The binder covered a mostly helical surface of a tetratricopeptide repeat protein from Actinomyces. Alanines, leucines and a phenylalanine formed a nonpolar patch there, accompanied by charged arginines and by asparagines able to form hydrogen bonds. The binder was a 66-residue minibinder that met this surface mainly with its first helix, with some help from its second.

Target sequence: NLANAYQAAGRLDDAITLFEQTLTDRTRILGPDHPDTLTSLHNLANAYQAAGRLDDAITLFEQTLEDSTHILGPDHPLTLTTRNNLASAYRAAGRFEEADKLFETPSDLEEGDQDSTDHDPDQETGD

Starting binder sequence: PSREERREELIAALRPEIEALLLVIEGVEERMRASGSGGSEADRIILANVRAQLRMDEELERELRS

Computed backbone of the complex, before any changes:
Amino acid sequence: NLANAYQAAGRLDDAITLFEQTLTDRTRILGPDHPDTLTSLHNLANAYQAAGRLDDAITLFEQTLEDSTHILGPDHPLTLTTRNNLASAYRAAGRFEEADKLFETPSDLEEGDQDSTDHDPDQETGD
Amino acid sequence: PSREERREELIAALRPEIEALLLVIEGVEERMRASGSGGSEADRIILANVRAQLRMDEELERELRS
């Protein structure tokens, strides 16, 4: 059992090294905003979590969620998957309020704010 | 870039990722076998996530090589 536990830790360390290399290469070749680069961030976060490095995993999941939401949209599969995995990592770290907040949906009113077109005397349509 | 260059770039980026995903699976599975209780719930959740991503990457690689 001890030798098997040591071998498991070594495989996880090797995986992290490969994911770090992939992230570096994709960032250089494709840019930091490319969807494949964002996927590399997500995969590295999963590897950190598997290795028990929860703080490192949470940092990368937070970065990935923010970037994928902005670049790919809140309903993109990577965004949805990252949100679920970040919630799981928060719960594993005992951060239950942060996990629950990930699923609070903003109001529909944020689509617009076009109320400024109402009835002002010197602008029926304008500013 | 040409279609051939883009395909080659996608395949090159997938190879180390697939290898890394396999290493995570092997490492977590080895840890679960070393445990007297057959592994933790956390390990099972990690395996499910990593296996899903590996399946997607392997399917994409096959499509790109066909």

Every structure here was predicted, and every binding outcome was inferred from those predictions without any measurement. Each design was made from the best one so far, called the working design. Target residues are always marked as such, and all other residues belong to the binder.

## Design 1: A13F, R31I and N49Q

The binder bearing A13F, R31I and N49Q was predicted to engage the target far less tightly than the starting design. In the first helix, F13 reached target R26 and L30, while I31 traded a hydrogen bond to the backbone of target A50 for contact with target A8. In the second helix, Q49 lost the hydrogen bond to target N85. The missing bonds may have outweighed the new packing, but no single mutation could be blamed, and none was kept.

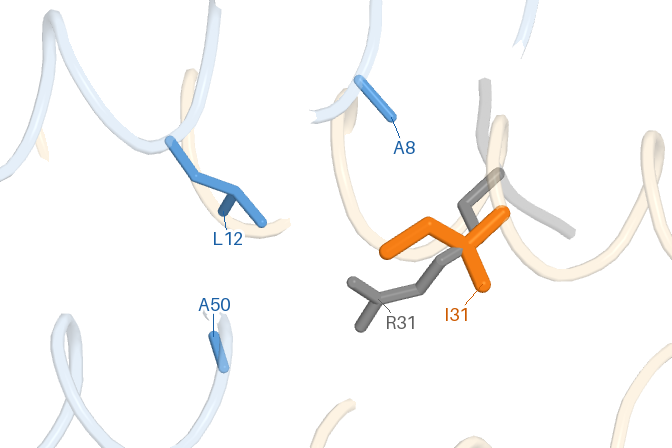
R31I beside target A8, L12 and A50, with the old side chain in gray, the new one in orange and target residues in blue. Only one of the repeated predictions is pictured each time, with dashes for its possible hydrogen bonds; the discussion ignores those that don't recur across predictions.

## Design 2: A13I

A13I alone was a winner for predicted binding, by a wide margin. Alanine had only grazed target T22 and R26, whereas isoleucine lay against target T22, D25, R26 and I29. Even polar residues offer carbon surfaces, and the larger, branched side chain probably covered what a methyl group could not reach. Elsewhere, E9 gained contact with target I29, and E30 stopped packing against target A8. This became the working design.

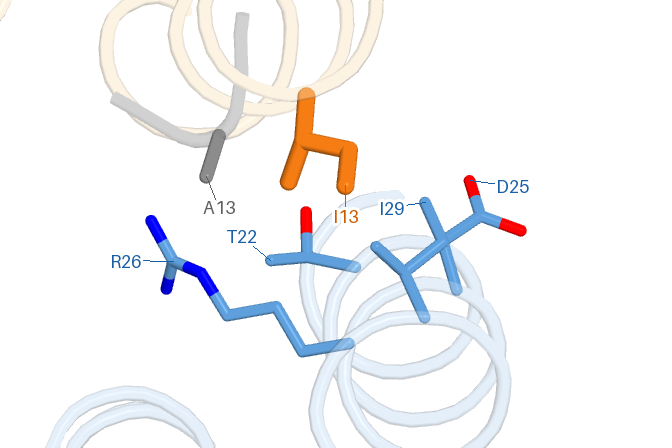
A13I with target T22, D25, R26 and I29.

## Design 3: L10W and A34I

With L10W and A34I, the computed interface was worse than that of the working design. Early in the first helix, leucine had rested on target L30, which the bulkier tryptophan hardly met. At the far end, I34 gained packing against target N4 and A5, and E30 added contacts nearby. However, E9 left target I29, and I13 left target T22 and D25. Gains at one end apparently failed to repay losses at the other, and both mutations were dropped.

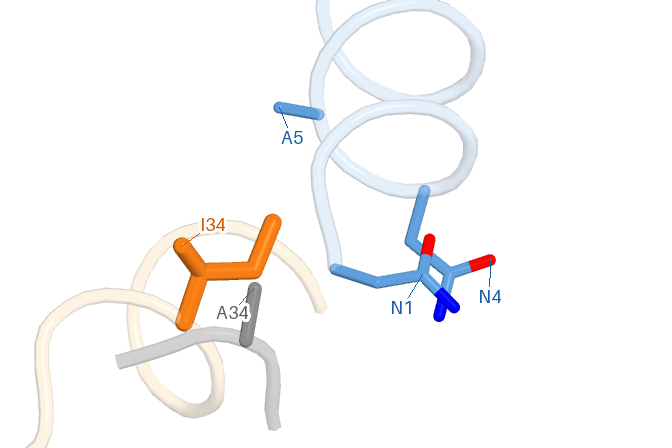
A34I near target N1, N4 and A5.

## Design 4: R6K, E30Q and I45M

Judged against the working design, the variant with R6K, E30Q and I45M had a predicted hold neither appreciably firmer nor looser. Glutamine at position 30 gave up the salt bridge to target R11 but formed hydrogen bonds to target N4, Q7 and R11, plausibly an even exchange. K6 lost arginine's marginal contact with target I29 and L30, while M45 reached target S88. The working design was unchanged.

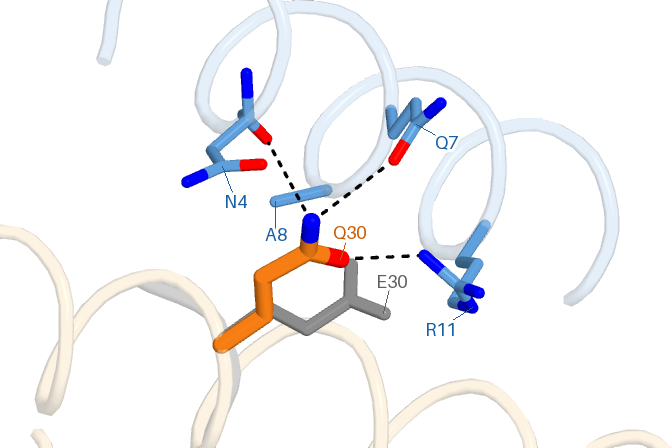
E30Q among target N4, Q7, A8 and R11.

## Design 5: E17D

When the E17D variant was set against the working design, its modelled binding was inferior. From the middle of the first helix, glutamate had formed a salt bridge with target R26, hydrogen-bonded to target N43 and leaned on target T22. Aspartate kept only the salt bridge, and I13 also lost target T22. Since aspartate has the same charge but is one methylene shorter, reach seemed to matter here. E17 stayed.

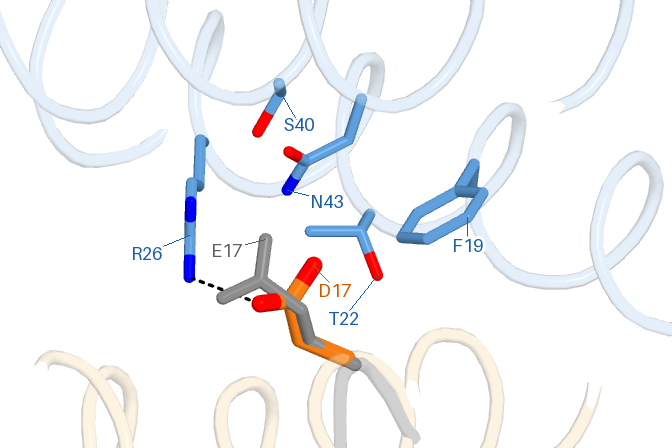
E17D with target T22, R26 and N43.

## Design 6: E9Q and L23W

E9Q and L23W left the predicted hold on the target much looser. Q9 kept little of glutamate's contact with target I29. W23 retained leucine's partners, target R11, D14 and A15, and added target L18, while E26 and E30 also gained packing. These contacts did not explain so large a decline. Tryptophan may have been awkwardly big between closely set helices, but its effect was not isolated, and the pair was discarded.

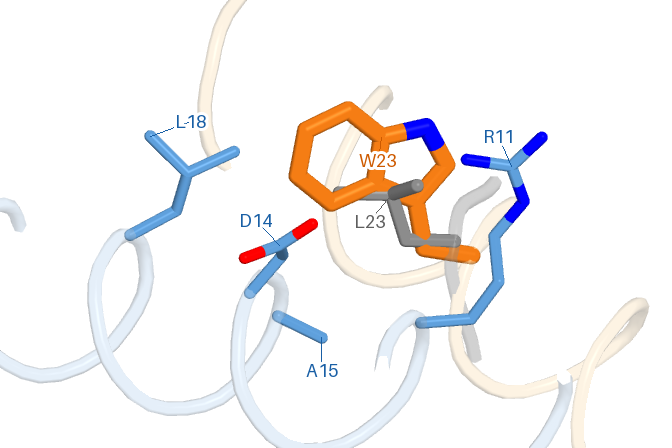
L23W beside target R11, D14, A15 and L18.

## Design 7: L23I and R31H

The binder carrying L23I and R31H was expected to engage the target about as tightly as the working design. I23 kept target R11 and A15 but lost target D14, and the shorter H31 did not reproduce arginine's hydrogen bond to the backbone of target A50. V24 also lost target L12, and I46 lost target A50. The even result suggested that these contacts were dispensable in this setting, though neither mutation was adopted.

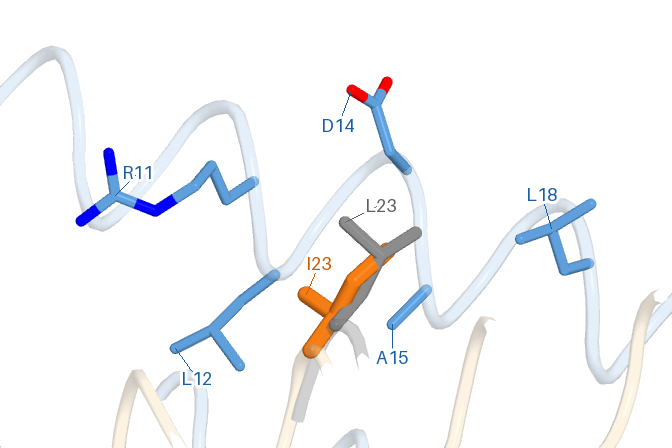
L23I with target R11, D14 and A15.

## Design 8: V24A

V24A was a heavy loser for predicted binding. Valine had nestled against target L12 and F19 in the nonpolar patch, whereas alanine merely skimmed target L12 and A15. Along the same helix, I13 lost target T22 and L23 lost target R11. Removing two methyl groups probably left a gap in the hydrophobic center and unsettled the packing around it. V24 was retained.

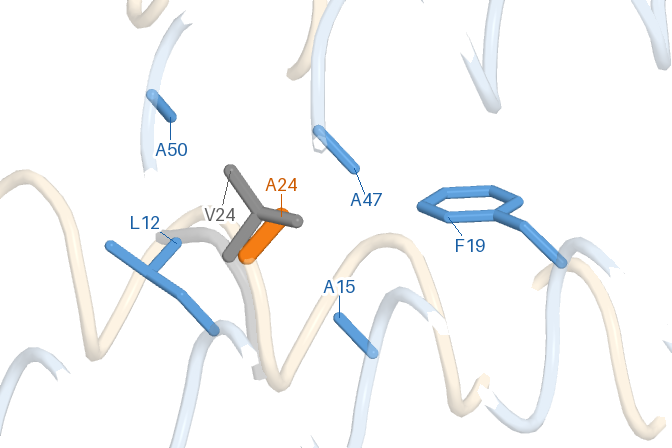
V24A among target L12, A15, F19, A47 and A50.

## Design 9: I13A and E30P

For I13A with E30P, the modelled interface was poorer than that of the working design. Alanine reduced the broad packing at position 13 to a glancing contact with target T22. Proline lost the salt bridge to target R11 and the hydrogen bond to the backbone of target A8, and it also tends to disrupt helices. Design 2 suggested that losing isoleucine could suffice to explain the decline, so proline's share was uncertain. Neither was kept.

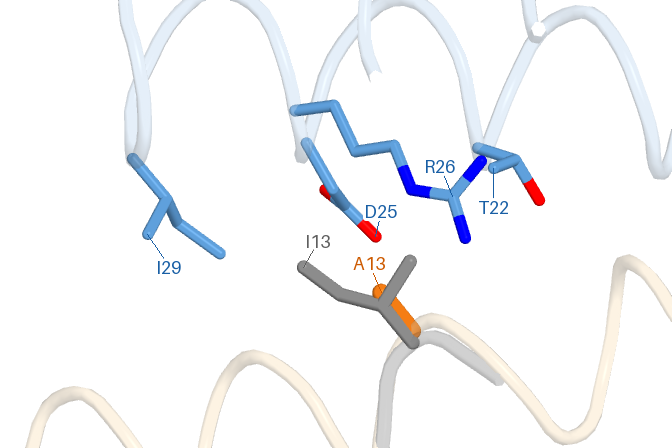
I13A beside target T22, D25, R26 and I29.

## Design 10: E17Q, A20W and I45L

With E17Q, A20W and I45L, the predicted hold was far looser than the working design's. The binder could not be placed reliably on the target, so its new contacts were unknown. A20 had fitted against target A15, L18 and F19, where tryptophan probably lacked room, and neutral Q17 could not form the salt bridge to target R26. I45 had only brushed target N85. Their separate effects were unresolved, and all were set aside.

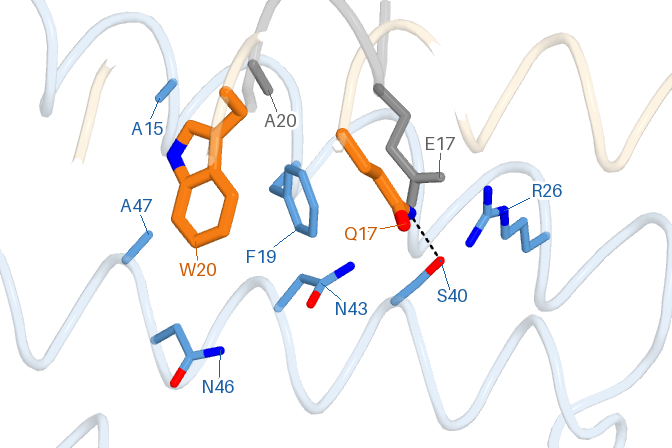
A20W and E17Q with target A15, F19, R26 and N43.

## Design 11: E17D, A20G and R55K

The variant combining E17D, A20G and R55K proved inferior to the working design in computed binding. This time D17 held both target R26 and N43, though it and I13 lost target T22. Glycine, which has no side chain and favors helices less than alanine does, scarcely met target A15, L18 and F19. Position 55 made no lasting target contact in either form. Thinner central packing plausibly outweighed the contacts gained by E30, A34 and N49, and the working design stood.

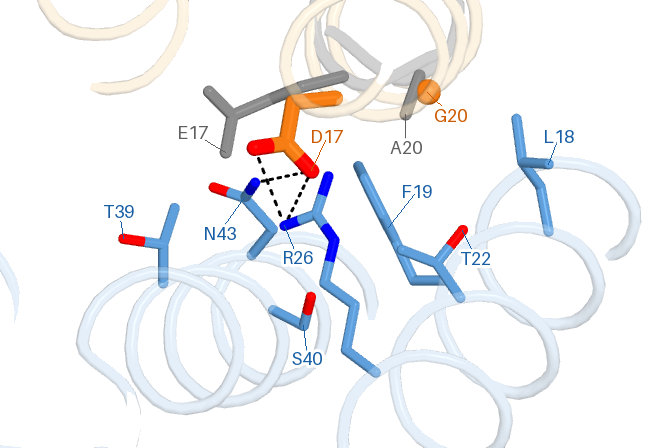
E17D and A20G near target L18, F19, T22, R26 and N43, with the old binder laid onto the new pose.

## Design 12: A20K

A20K left the expected hold on the target far looser. No dependable bound arrangement emerged, so only the old contacts offered an explanation. Alanine's methyl group had sat against target A15, L18 and F19, where a long, charged lysine would probably be both crowded and deprived of water. A20 remained.

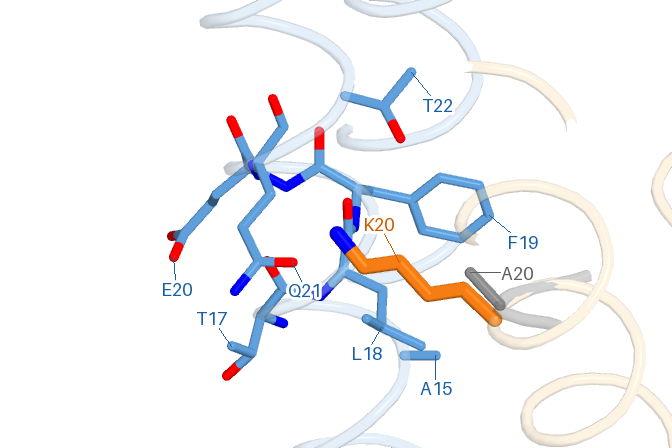
A20K near target A15, L18, F19 and T22, with the variant laid onto the earlier design's pose.

## Design 13: R6L and N49Q

The binder bearing R6L and N49Q was predicted to engage the target more tightly than the working design. Asparagine had hydrogen-bonded to target N85, and the longer glutamine reached target N46 as well. L6, like the arginine before it, stayed at the fringe near target I29. The added bond was a plausible cause, but N49Q was never tried alone and had made neither bond in design 1. Both mutations entered the working design.

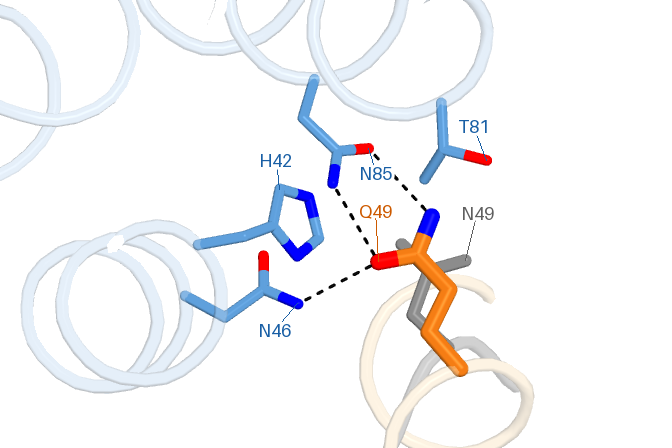
N49Q with target H42, N46, T81 and N85.

## Design 14: E17D and E26L

The pairing of E17D and E26L lost to the new working design in predicted binding. D17 touched target T22 but no longer bonded to target R26 or N43. L26 replaced a salt bridge to target R11 with simple packing. The first helix thus gave up charge pairing at separate sites, either of which could have mattered, and both glutamates were retained.

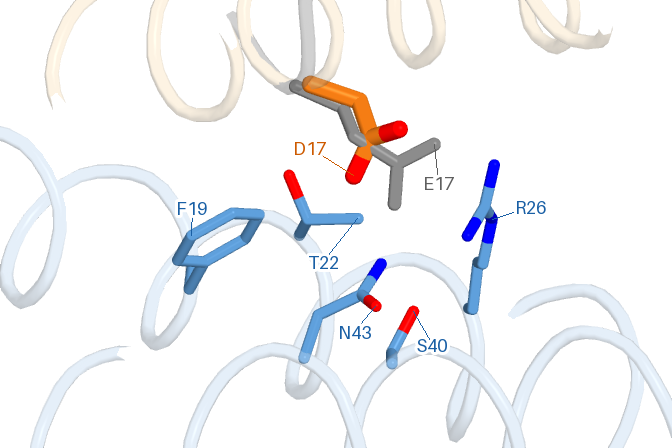
E17D among target F19, T22, R26, S40 and N43.

## Design 15: A20G, A34E and D43N

With A20G, A34E and D43N, the computed interface fell below that of the working design. Glycine again surrendered most of the packing against target A15, L18 and F19. E34 made fuller contact with target N1, and Q49 gained target T81, while position 43 had no stable target partner before or after. As in design 11, the missing methyl group was a reasonable but unproven cause. Nothing was carried forward.

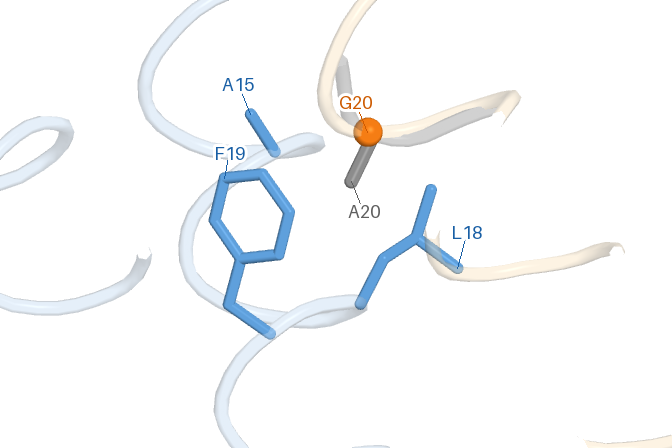
A20G beside target A15, L18 and F19.

## Design 16: A42I

Judged against the working design, the A42I variant's modelled hold was about equally firm. On the second helix, alanine had lightly touched target S88, and isoleucine only grazed target Q49 and S88. Unlike the same substitution at position 13, this one apparently found little surface to cover, and it was not adopted.

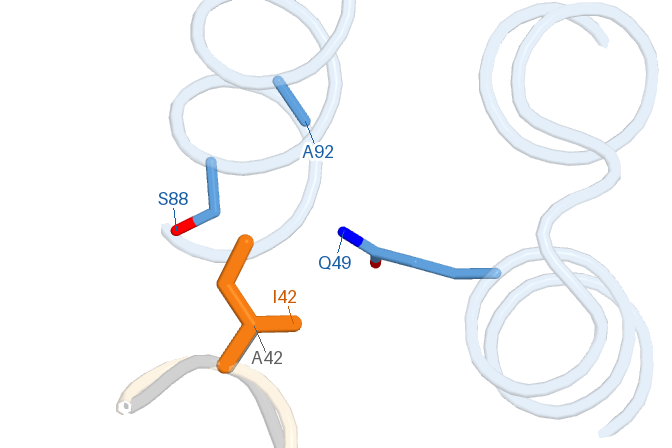
A42I near target Q49, S88 and A92.

## Design 17: P16T, E19Q and Q49S

Set against the working design, the variant with P16T, E19Q and Q49S showed superior predicted binding. T16 settled against target L18 and T22, which proline had hardly touched, and it restored a backbone amide hydrogen to the first helix. Q19 kept the contact with target L18, and the small S49 preserved the hydrogen bonds to target N46 and N85. Elsewhere, I45 gained target S88, while I13 lost target I29 and E17 lost target T22. Better packing at position 16 may have helped, but the credit belonged to the mutations jointly, and all were kept.

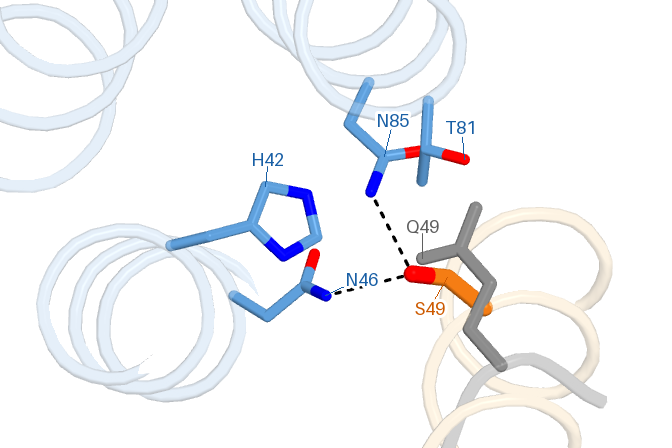
Q49S with target H42, N46, T81 and N85.

## The resulting binder and the target's preferences

Design 17 was the best overall, with a confidently modelled interface and far better predicted binding than the start. It differed from the starting sequence by R6L, A13I, P16T, E19Q and N49S.

Final binder sequence: PSREELREELIAILRTEIQALLLVIEGVEERMRASGSGGSEADRIILASVRAQLRMDEELERELRS

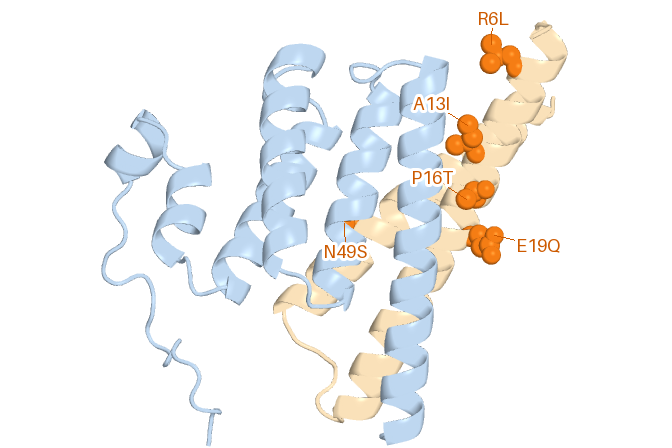
The whole final complex, with the target in pale blue, the binder in pale orange and side chains that differ from the start as orange spheres.

The predictions favored a first helix whose nonpolar side chains matched the space available: alanine at position 20 against target A15, L18 and F19, valine at 24 against target L12 and F19, and leucine or isoleucine at 23. Isoleucine at 13, lying across target T22, D25 and R26, gave the only gain traced to a single mutation.

Around that center, they favored glutamate at 17 for target R26 and N43, and a polar side chain at 49 able to bond with both target N46 and N85. Threonine at 16 and glutamate at 26 also appeared suitable, though on evidence from combined mutations only. Positions 30, 31, 42 and 45 tolerated some change.

The clearest things to avoid, by these predictions, were lysine at 20, alanine at 24 and the shorter aspartate at 17. Glycine at 20 and large aromatic residues at 10, 13, 20 or 23 appeared only in poorer designs, always alongside other mutations. Overall, the modelled surface favored a close nonpolar fit, flanked by polar groups able to reach their partners.